The target is a TraR/DksA family transcriptional regulator from Desulfovibrionaceae, possibly just one domain of it.

Target sequence: MNDADRDRMKRCLAEEMERCRAEIARLETTADPVAVDSAVGRLSRMDTLVNQGVSGQSLSKARRRLLLLDRALRNADYPGFGECVECGNPIPVKRLLLVPETEYCVHCAPE

Starting antibody Fv (H: heavy, L: light, each numbered sequentially): VH: QVQLVQSGAELKKPGASVKLSCKASGYDFTEYGISWVKQATGQGLEWIGEILPKNDKTYYNEKFKGRATLTADKSTSTAYMELRSLRSEDSAVYFCARRGRGWSLAIWGTGTTVTVSS VL: DIQMTQSPSSLSASVGDRVTITCKASDHVSLFLAWYQQKPGQAPRLLISGASNLQTGVPSRFSGSGTGKDYTLTISSLQPEDFATYYCQQNVATPYTFGGGTKVEIK

Folding the sequences together gives this model.
């Protein structure tokens, strides 16, 4: 990956991390913001489980995505950045721009 | 064909320093990170840190920060780990290991035994 | 730091037994988990990367599974050469921590 594409990806990762943090905060607020925080375990376990049944998967996905974005940004200067962890082929910059947290090419992706 | 050859056993006194070497061969030394792992006698594995030889960027386990220094010499394809202010609990086998394409440690050196005794 | 808890710490089994070793992370490691085998006096050997990807030259009786925080190494039919200590390692976030190990002894 050349320096220009690397700098572009670092900016993309930083921007996506900020968006991801905002989404997490929004999902936590929507899921019963103040009352949940004040008595998490006792804030009507049933209501919490129902809310987590709808927004819990979204929140879990957002938190995992933030972990992967942070990992990618920390490793952006690593010589192997942008290579598929399974096959070693370069991940196209177009794919990295769409899914900046990915460590797999389209052929090796688990989905 | 890919190998990591580590330096020989070291016997040190408390307070001394030791510098361990890890010579890589069979691949482009600058394309993969080198990790260092500690194993005290009868104990598990403990990740010390990693160096990226291309740009000398380092990452440390906080437990070793300030006492361990990782360096690399691209001209000799050799990674080094220096431990300062040695204590008896630093007695261990120290491995170097190279990452595979992912972040798993695919290639390991044979280890260097460091003994710290008064 | 992400803590890795392995269980059991040791086990004894007979040749041909199915052996299961578990590894629990204190936070999500998102399939960034490796399994290593170490025999006495030797360096560790990578068995599995990416939670389930068997390394070249590793016998097919070894398999890995899991997601999120909970991961398993399985040996479907234990062989005499499988007497070793097994370690998991998360490689999602530094420091890349190892589990405490599981010593497999053959009866």
């Amino acid at each position: 990956m050349n320096d220009a594409d690397r700098d572009r990806m670092k900016r993309c990762l930083a921007e996506e991390m900020e968006r991801c943090r905002a989404e997490i905060a929004r999902l936590e607020t929507t899921a019963d913001p103040v009352a949940v925080d004040s008595a998490v375990g006792r804030l009507s376990r049933m209501d919490t489980l129902v809310n987590q049944g709808v927004s819990g998967q979204s929140l879990s996905k957002a938190r995992r995505r933030l972990l992967l974005l942070d990992r990618a940004l920390r490793n952006a200067d690593y010589p192997g950045f942008g290579e598929c962890v399974e096959c070693g082929n370069p991940i196209p910059v177009k794919r990295l721009l769409l899914v900046p947290e990915t460590e797999y090419c389209v052929h090796c992706a688990p989905e | 064909q890919v190998q990591l050859v580590q330096s020989g056993a070291e016997l040190k006194k408390p307070g001394a320093s030791v510098k361990l070497s890890c010579k890589a061969s069979g691949y482009d030394f600058t394309e993969y990170g080198i990790s260092w792992v500690k194993q005290a006698t009868g104990q598990g594995l403990e990740w010390i840190g990693e160096i990226l030889p291309k740009n000398d960027k380092t990452y440390y386990n906080e437990k070793f920060k300030g006492r361990a220094t990782l360096t690399a010499d691209k001209s000799t394809s050799t990674a080094y780990m220096e431990l300062r202010s040695l204590r008896s609990e630093d007695s261990a086998v120290y491995f170097c290991a190279r990452r595979g394409r992912g972040w798993s440690l695919a290639i390991w050196g044979t280890g260097t035994t460091v003994t710290v005794s008064s | 730091d992400i803590q890795m808890t392995q269980s059991p710490s040791s086990l004894s089994a007979s040749v041909g037994d199915r052996v299961t070793i578990t590894c629990k992370a204190s936070d999500h490691v998102s399939l960034f988990l490796a399994w290593y085998q170490q025999k006495p006096g030797q360096a560790p050997r990578l068995l599995i990367s990416g939670a389930s990807n068997l390394q070249t030259g590793v016998p097919s009786r070894f398999s890995g599974s899991g997601t999120g925080k909970d991961y398993t190494l399985t040996i479907s039919s234990l062989q005499p050469e499988d007497f070793a200590t097994y370690y998991c390692q998360q490689n999602v976030a530094t420091p890349y921590t190892f589990g405490g190990g599981t010593k497999v002894e053959i009866k």

Every structure and every effect on binding here comes from a computational prediction, and none is measured.

The first candidate is L:F32K, which trades an aromatic ring in CDR-L1 for a positive charge. The model cannot place the starting antibody reliably on the target, so L:Phe32 has no known partners. The edit is disfavored by the calculation. The lysine version has no dependable placement either, which leaves no contacts to explain the result.

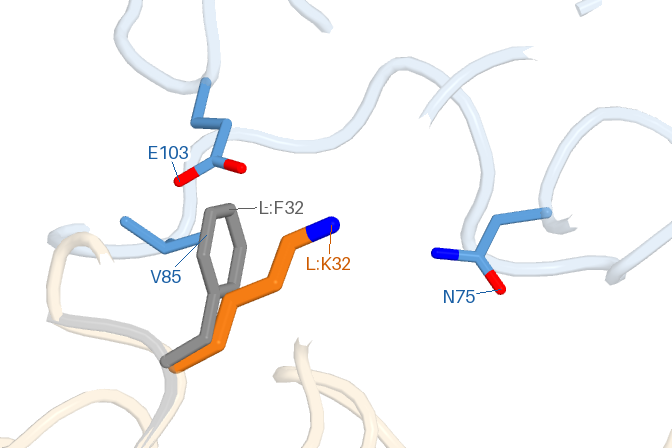
L:F32K near target Asn75, Val85 and Glu103, with the old binder laid onto the new pose, the old side chain in gray, the new one in orange and target residues in blue. Dashes in these pictures mark polar contacts in a single prediction; a bond that most other predictions lack is treated as absent in the text.

H:G102Y puts a large ring on a CDR-H3 glycine, whose contacts are likewise unknown. Predicted binding is reduced, and the docking stays uncertain. Replacing glycine adds bulk and restricts the backbone, but there is no telling whether either matters here.

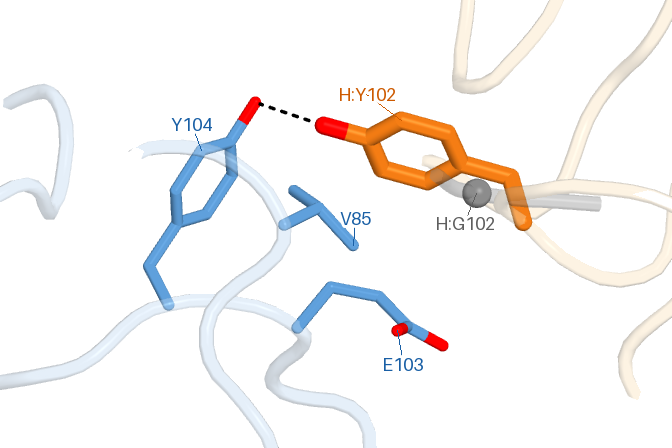
H:G102Y with target Val85, Glu103 and Tyr104.

H:G33S adds a small hydroxyl side chain in CDR-H1, again at a glycine with no assignable partners. This time predicted binding is essentially unchanged. The antibody still has no settled position, and the starting design remains the baseline.

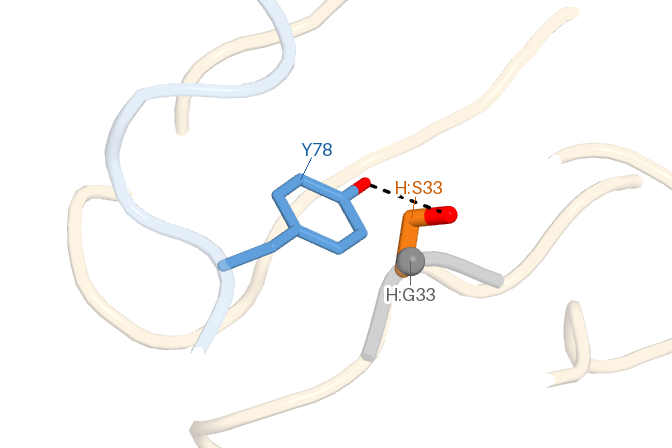
H:G33S beside target Tyr78, with the old binder laid onto the new pose.

Next is H:L52R, which replaces a CDR-H2 leucine of unknown contacts with a long, charged side chain. The candidate is less likely to bind, by the model. Neither version docks convincingly, so the loss cannot be traced to a particular interaction.

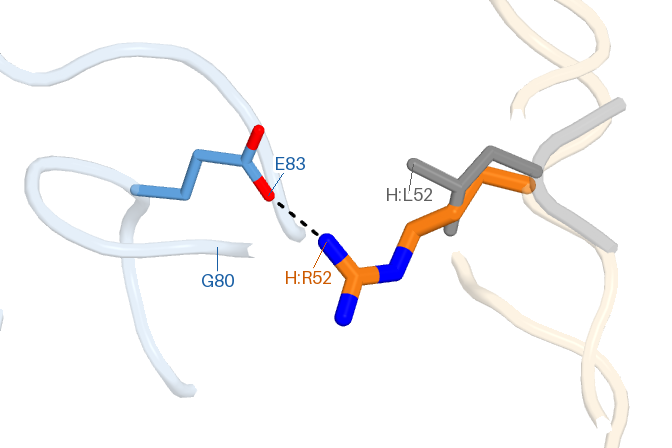
H:L52R with target Gly80 and Glu83, the old binder overlaid on the new pose.

H:G33Q returns to the CDR-H1 glycine with a longer polar residue. The calculation has no real preference between it and the baseline, and the placement remains unresolved. Neither serine nor glutamine here is enough to give the antibody a defined site.

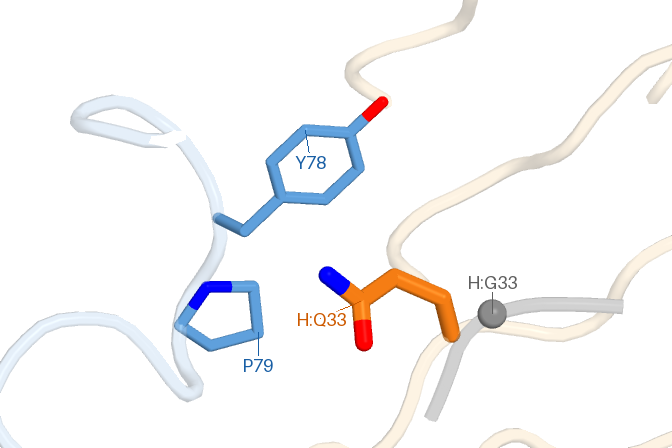
H:G33Q with target Tyr78 and Pro79.

H:K57E+L:T94I reverses a charge in CDR-H2 and makes a CDR-L3 position more hydrophobic. Neither old residue has contacts that can be trusted. The pair is predicted to improve binding and becomes the baseline. There is now a credible complex, in which H:Glu57 just grazes target Arg74 and L:Ile94 has no consistent partner. Removing a positive charge near that arginine could help, but such sparse contacts explain little, and the two edits cannot be judged separately.

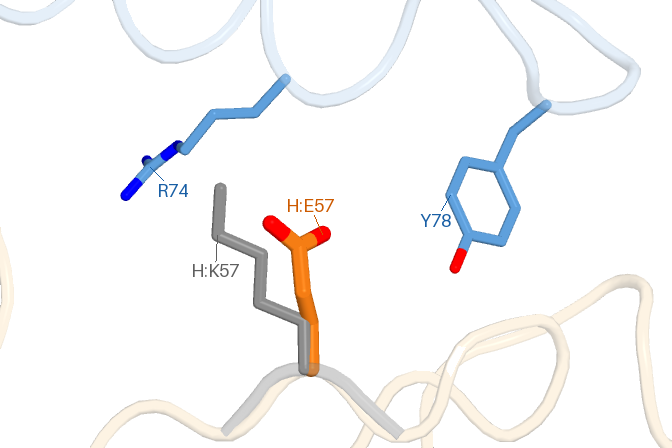
H:K57E with target Arg74 and Tyr78, the old binder overlaid on the new pose.

L:F32K is now tried on this baseline, where L:Phe32 rests against target Leu68, Glu103 and Tyr104. Predicted binding is sharply reduced, and the model loses its reliable placement of the antibody. The ring probably provides packing that this arrangement depends on, and a lysine alone does not make up for it, even with a glutamate nearby. The phenylalanine stays.

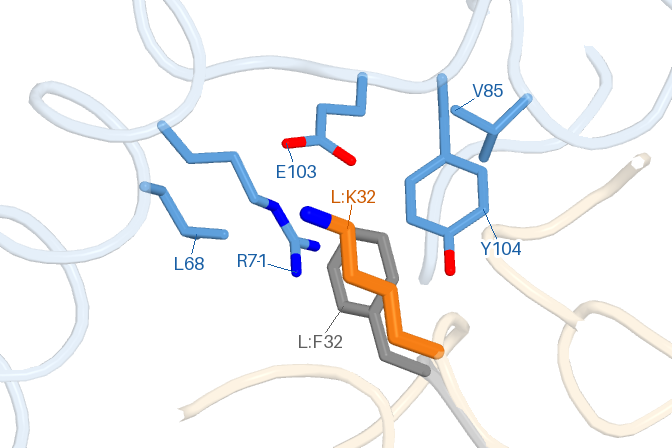
L:F32K with target Leu68, Arg71, Glu103 and Tyr104, the variant laid onto the earlier design's pose.

L:F32K+L:N91D combines the same lysine with an acid in CDR-L3. In the baseline, L:Phe32 has the packing just described, and L:Asn91 makes a backbone hydrogen bond to target Arg71. This combination is favored by the calculation, and both edits are carried forward.

L:Asp91 keeps the backbone bond and adds a salt bridge to Arg71. L:Lys32 forms a salt bridge with target Glu103 and lies along Leu68 and Arg71, close to the arginine's positive charge. The antibody also shifts: H:Glu50 gains a hydrogen bond to target Tyr78, and H:Arg101 bonds to the backbone of target Val85 and Glu86. In exchange, H:Lys54 leaves Tyr78, H:Trp103 loses its bond to Glu103, and L:His28 loses its backbone bond to target Arg64.

Since the lysine alone is disfavored on both backgrounds, the aspartate appears to make the difference, plausibly by offsetting the charge of Arg71 so that a lysine can sit beside it. The aspartate is not tested by itself, so what the lysine adds is unknown.

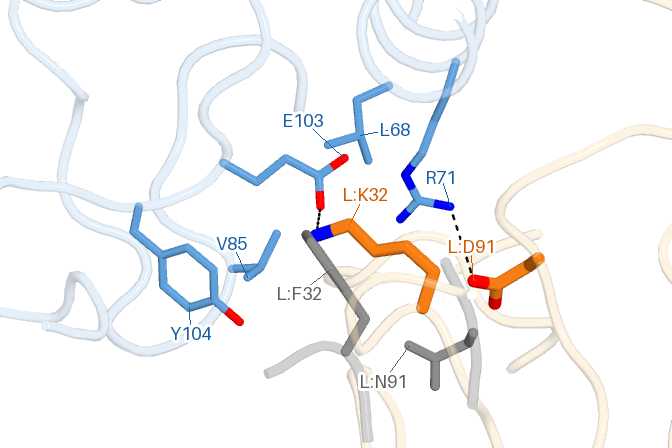
L:F32K+L:N91D with target Leu68, Arg71, Val85, Glu103 and Tyr104.

H:G102R revisits the CDR-H3 glycine, which now makes only glancing contact with target Arg71 and Val85. Predicted binding is improved, and the arginine joins the baseline. It packs against Val85 and hydrogen-bonds to that residue's backbone. Its neighbor H:Arg101 leaves Val85 and Glu86 to lie over target Pro79 and Gly80 and form a salt bridge with Glu83. The gain probably comes from the two arginines covering more of this acidic loop than one can. The earlier tyrosine was tried on an antibody with no settled position, so it is a poor comparison.

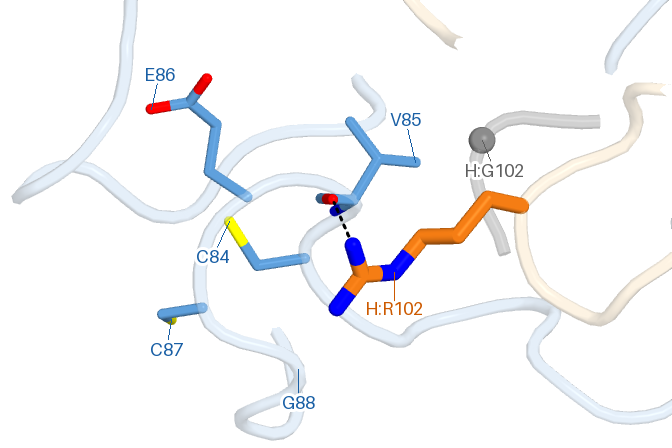
H:G102R alongside the target stretch from Cys84 to Gly88, including Val85 and Glu86.

In H:R99L, a CDR-H3 arginine that leans on target Tyr78 becomes leucine. The result is more likely to bind, by the model, and is kept. H:Leu99 still packs against the tyrosine, and CDR-H2 closes in: H:Glu50 now packs on Tyr78 too, while H:Leu52 contacts target Asp77 and H:Asn55 hydrogen-bonds to it. CDR-H1 gives up the contact of H:Glu31 with target Pro79 and the backbone bond from H:Gly33 to Tyr78. The arginine had no salt bridge to the target, so a compact hydrophobic residue likely does the same job while letting its neighbors fit better.

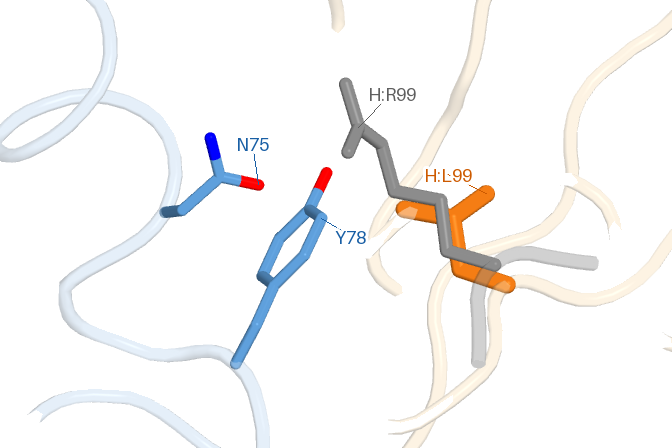
H:R99L with target Asn75 and Tyr78.

H:G100S+L:I94R changes a CDR-H3 glycine with no lasting target contact and the isoleucine that by now packs against target Arg74. The calculation strongly disfavors the pair, and neither edit is kept. H:Ser100 finds no steady partner. L:Arg94 reaches target Asp70 for a salt bridge, but it also presses its positive charge against Arg74. Meanwhile H:Glu50 loses both its hydrogen bond and its packing with Tyr78, and H:Leu52 comes off Asp77. Charge repulsion is one plausible cause, and a serine that distorts the loop is another. Either way, a new salt bridge does not guarantee a better prediction.

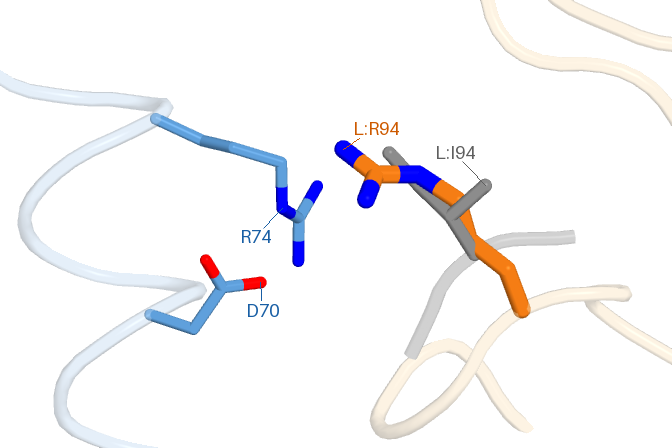
L:I94R with target Asp70 and Arg74.

The next candidate is H:W103K+L:N53S. H:Trp103 packs against target Arg71, Asn75, Tyr78 and Phe81 and hydrogen-bonds to the backbone of Pro79, whereas L:Asn53 in CDR-L2 only brushes Val85 and Glu86. Predicted binding is greatly reduced, so the baseline stands. H:Lys103 still touches Arg71 and Asn75 and bonds to the latter, but it misses both aromatic rings and the Pro79 backbone. L:Ser53 skims Glu86. The CDR-H2 contacts gained with H:Leu99 also disappear. Losing the tryptophan is the likelier cause, since a thin lysine cannot cover the same surface, though the two edits are not separated.

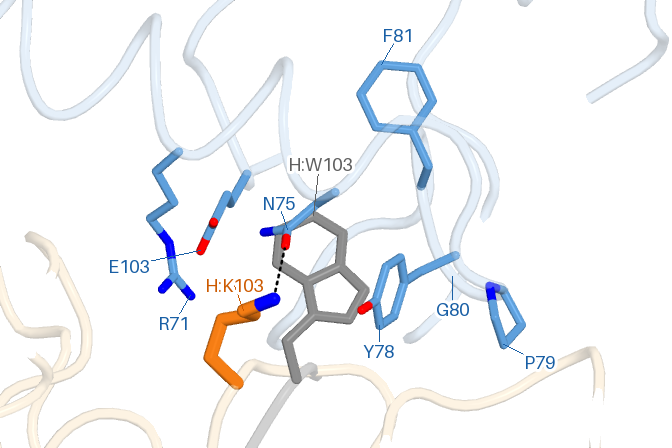
H:W103K with target Arg71, Asn75, Tyr78, Pro79 and Phe81.

H:L52W enlarges the leucine that sits against target Asp77 and Tyr78. It is predicted to impair binding and is dropped. The tryptophan keeps only the Tyr78 contact, H:Glu50 loses its hold on that tyrosine, and H:Asn55 no longer bonds to Asp77. New contacts from H:Glu31 to target Pro79 and from H:Trp103 to Gly80 do not compensate. The larger ring seems to crowd a spot that leucine already fills.

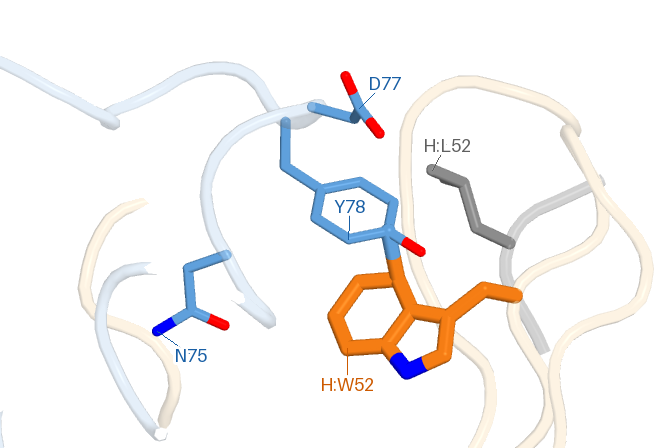
H:L52W with target Asn75, Asp77 and Tyr78.

H:L99F+H:R101Q alters two CDR-H3 residues: the leucine on target Tyr78, and the arginine that covers Pro79 and Gly80 and pairs with Glu83. By the model, this candidate is far less likely to bind, and it is set aside. H:Phe99 still packs on Tyr78, but H:Glu50 is dislodged from the tyrosine and H:Leu52 from Asp77. H:Gln101 has no salt bridge and hardly reaches the arginine's three former partners. Extra bulk at one position and lost charge at the other could each contribute.

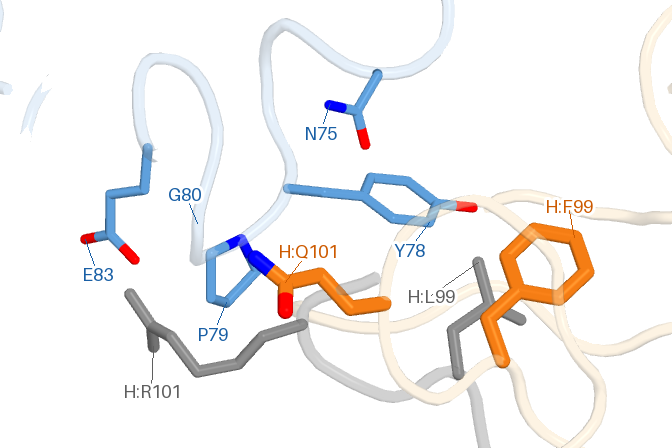
H:L99F+H:R101Q with target Asn75, Tyr78, Pro79, Gly80 and Glu83.

H:R101K changes only that same arginine, with its contacts to target Pro79, Gly80 and Glu83. Predicted binding is about the same, and the baseline keeps arginine. The lysine reproduces both the packing and the salt bridge, suggesting that length and positive charge matter here more than the guanidinium group itself.

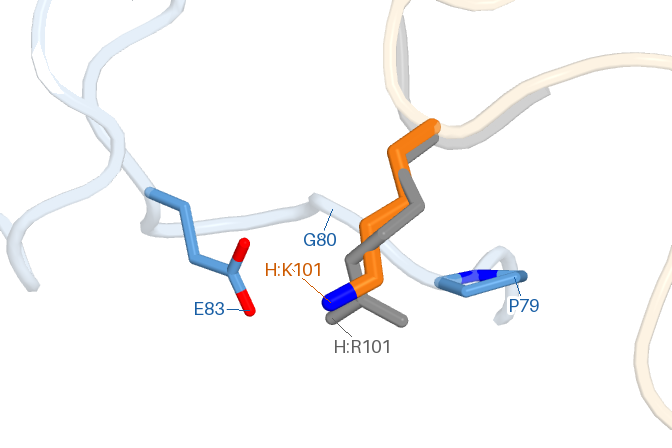
H:R101K with target Pro79, Gly80 and Glu83.

The best design overall carries H:K57E+H:R99L+H:G102R and L:F32K+L:N91D+L:T94I. Its predicted binding is greatly improved over the start, and its modelled interface is confident.

Final sequence: VH: QVQLVQSGAELKKPGASVKLSCKASGYDFTEYGISWVKQATGQGLEWIGEILPKNDETYYNEKFKGRATLTADKSTSTAYMELRSLRSEDSAVYFCARLGRRWSLAIWGTGTTVTVSS VL: DIQMTQSPSSLSASVGDRVTITCKASDHVSLKLAWYQQKPGQAPRLLISGASNLQTGVPSRFSGSGTGKDYTLTISSLQPEDFATYYCQQDVAIPYTFGGGTKVEIK

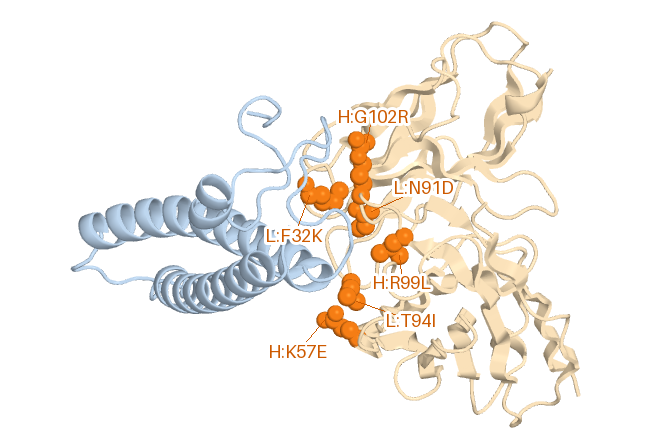
The final complex, with the target in pale blue, the binder in pale orange and the side chains that differ from the start as orange spheres.

The predictions favor a binder that spans the target's helix from Arg64 to Asn75 and the loop that follows, with Tyr78 at the center. Around that tyrosine they prefer medium-sized hydrophobic residues at H:52 and H:99, a hydrogen bond from H:Glu50, and the broad ring of H:Trp103. H:Lys54 and H:Asn55 add hydrogen bonds to neighboring target Asp77. Farther along the loop, long basic side chains do well: arginine or lysine at H:101 for Glu83, and arginine at H:102 for Val85 and its backbone.

On the helix, the model favors an acid at L:91 facing target Arg71, and accepts lysine at L:32, paired with Glu103, only when that acid is present. Target Arg74 is held by uncharged residues: H:Tyr59, L:Ile94, L:Tyr96 and the backbone of L:Val92.

The calculations argue against larger rings crowding Tyr78 and against an unbalanced positive charge beside Arg71. With less certainty, because these edits come in pairs, they also discourage a positive charge next to Arg74, removal of H:Trp103, and a neutral residue opposite Glu83.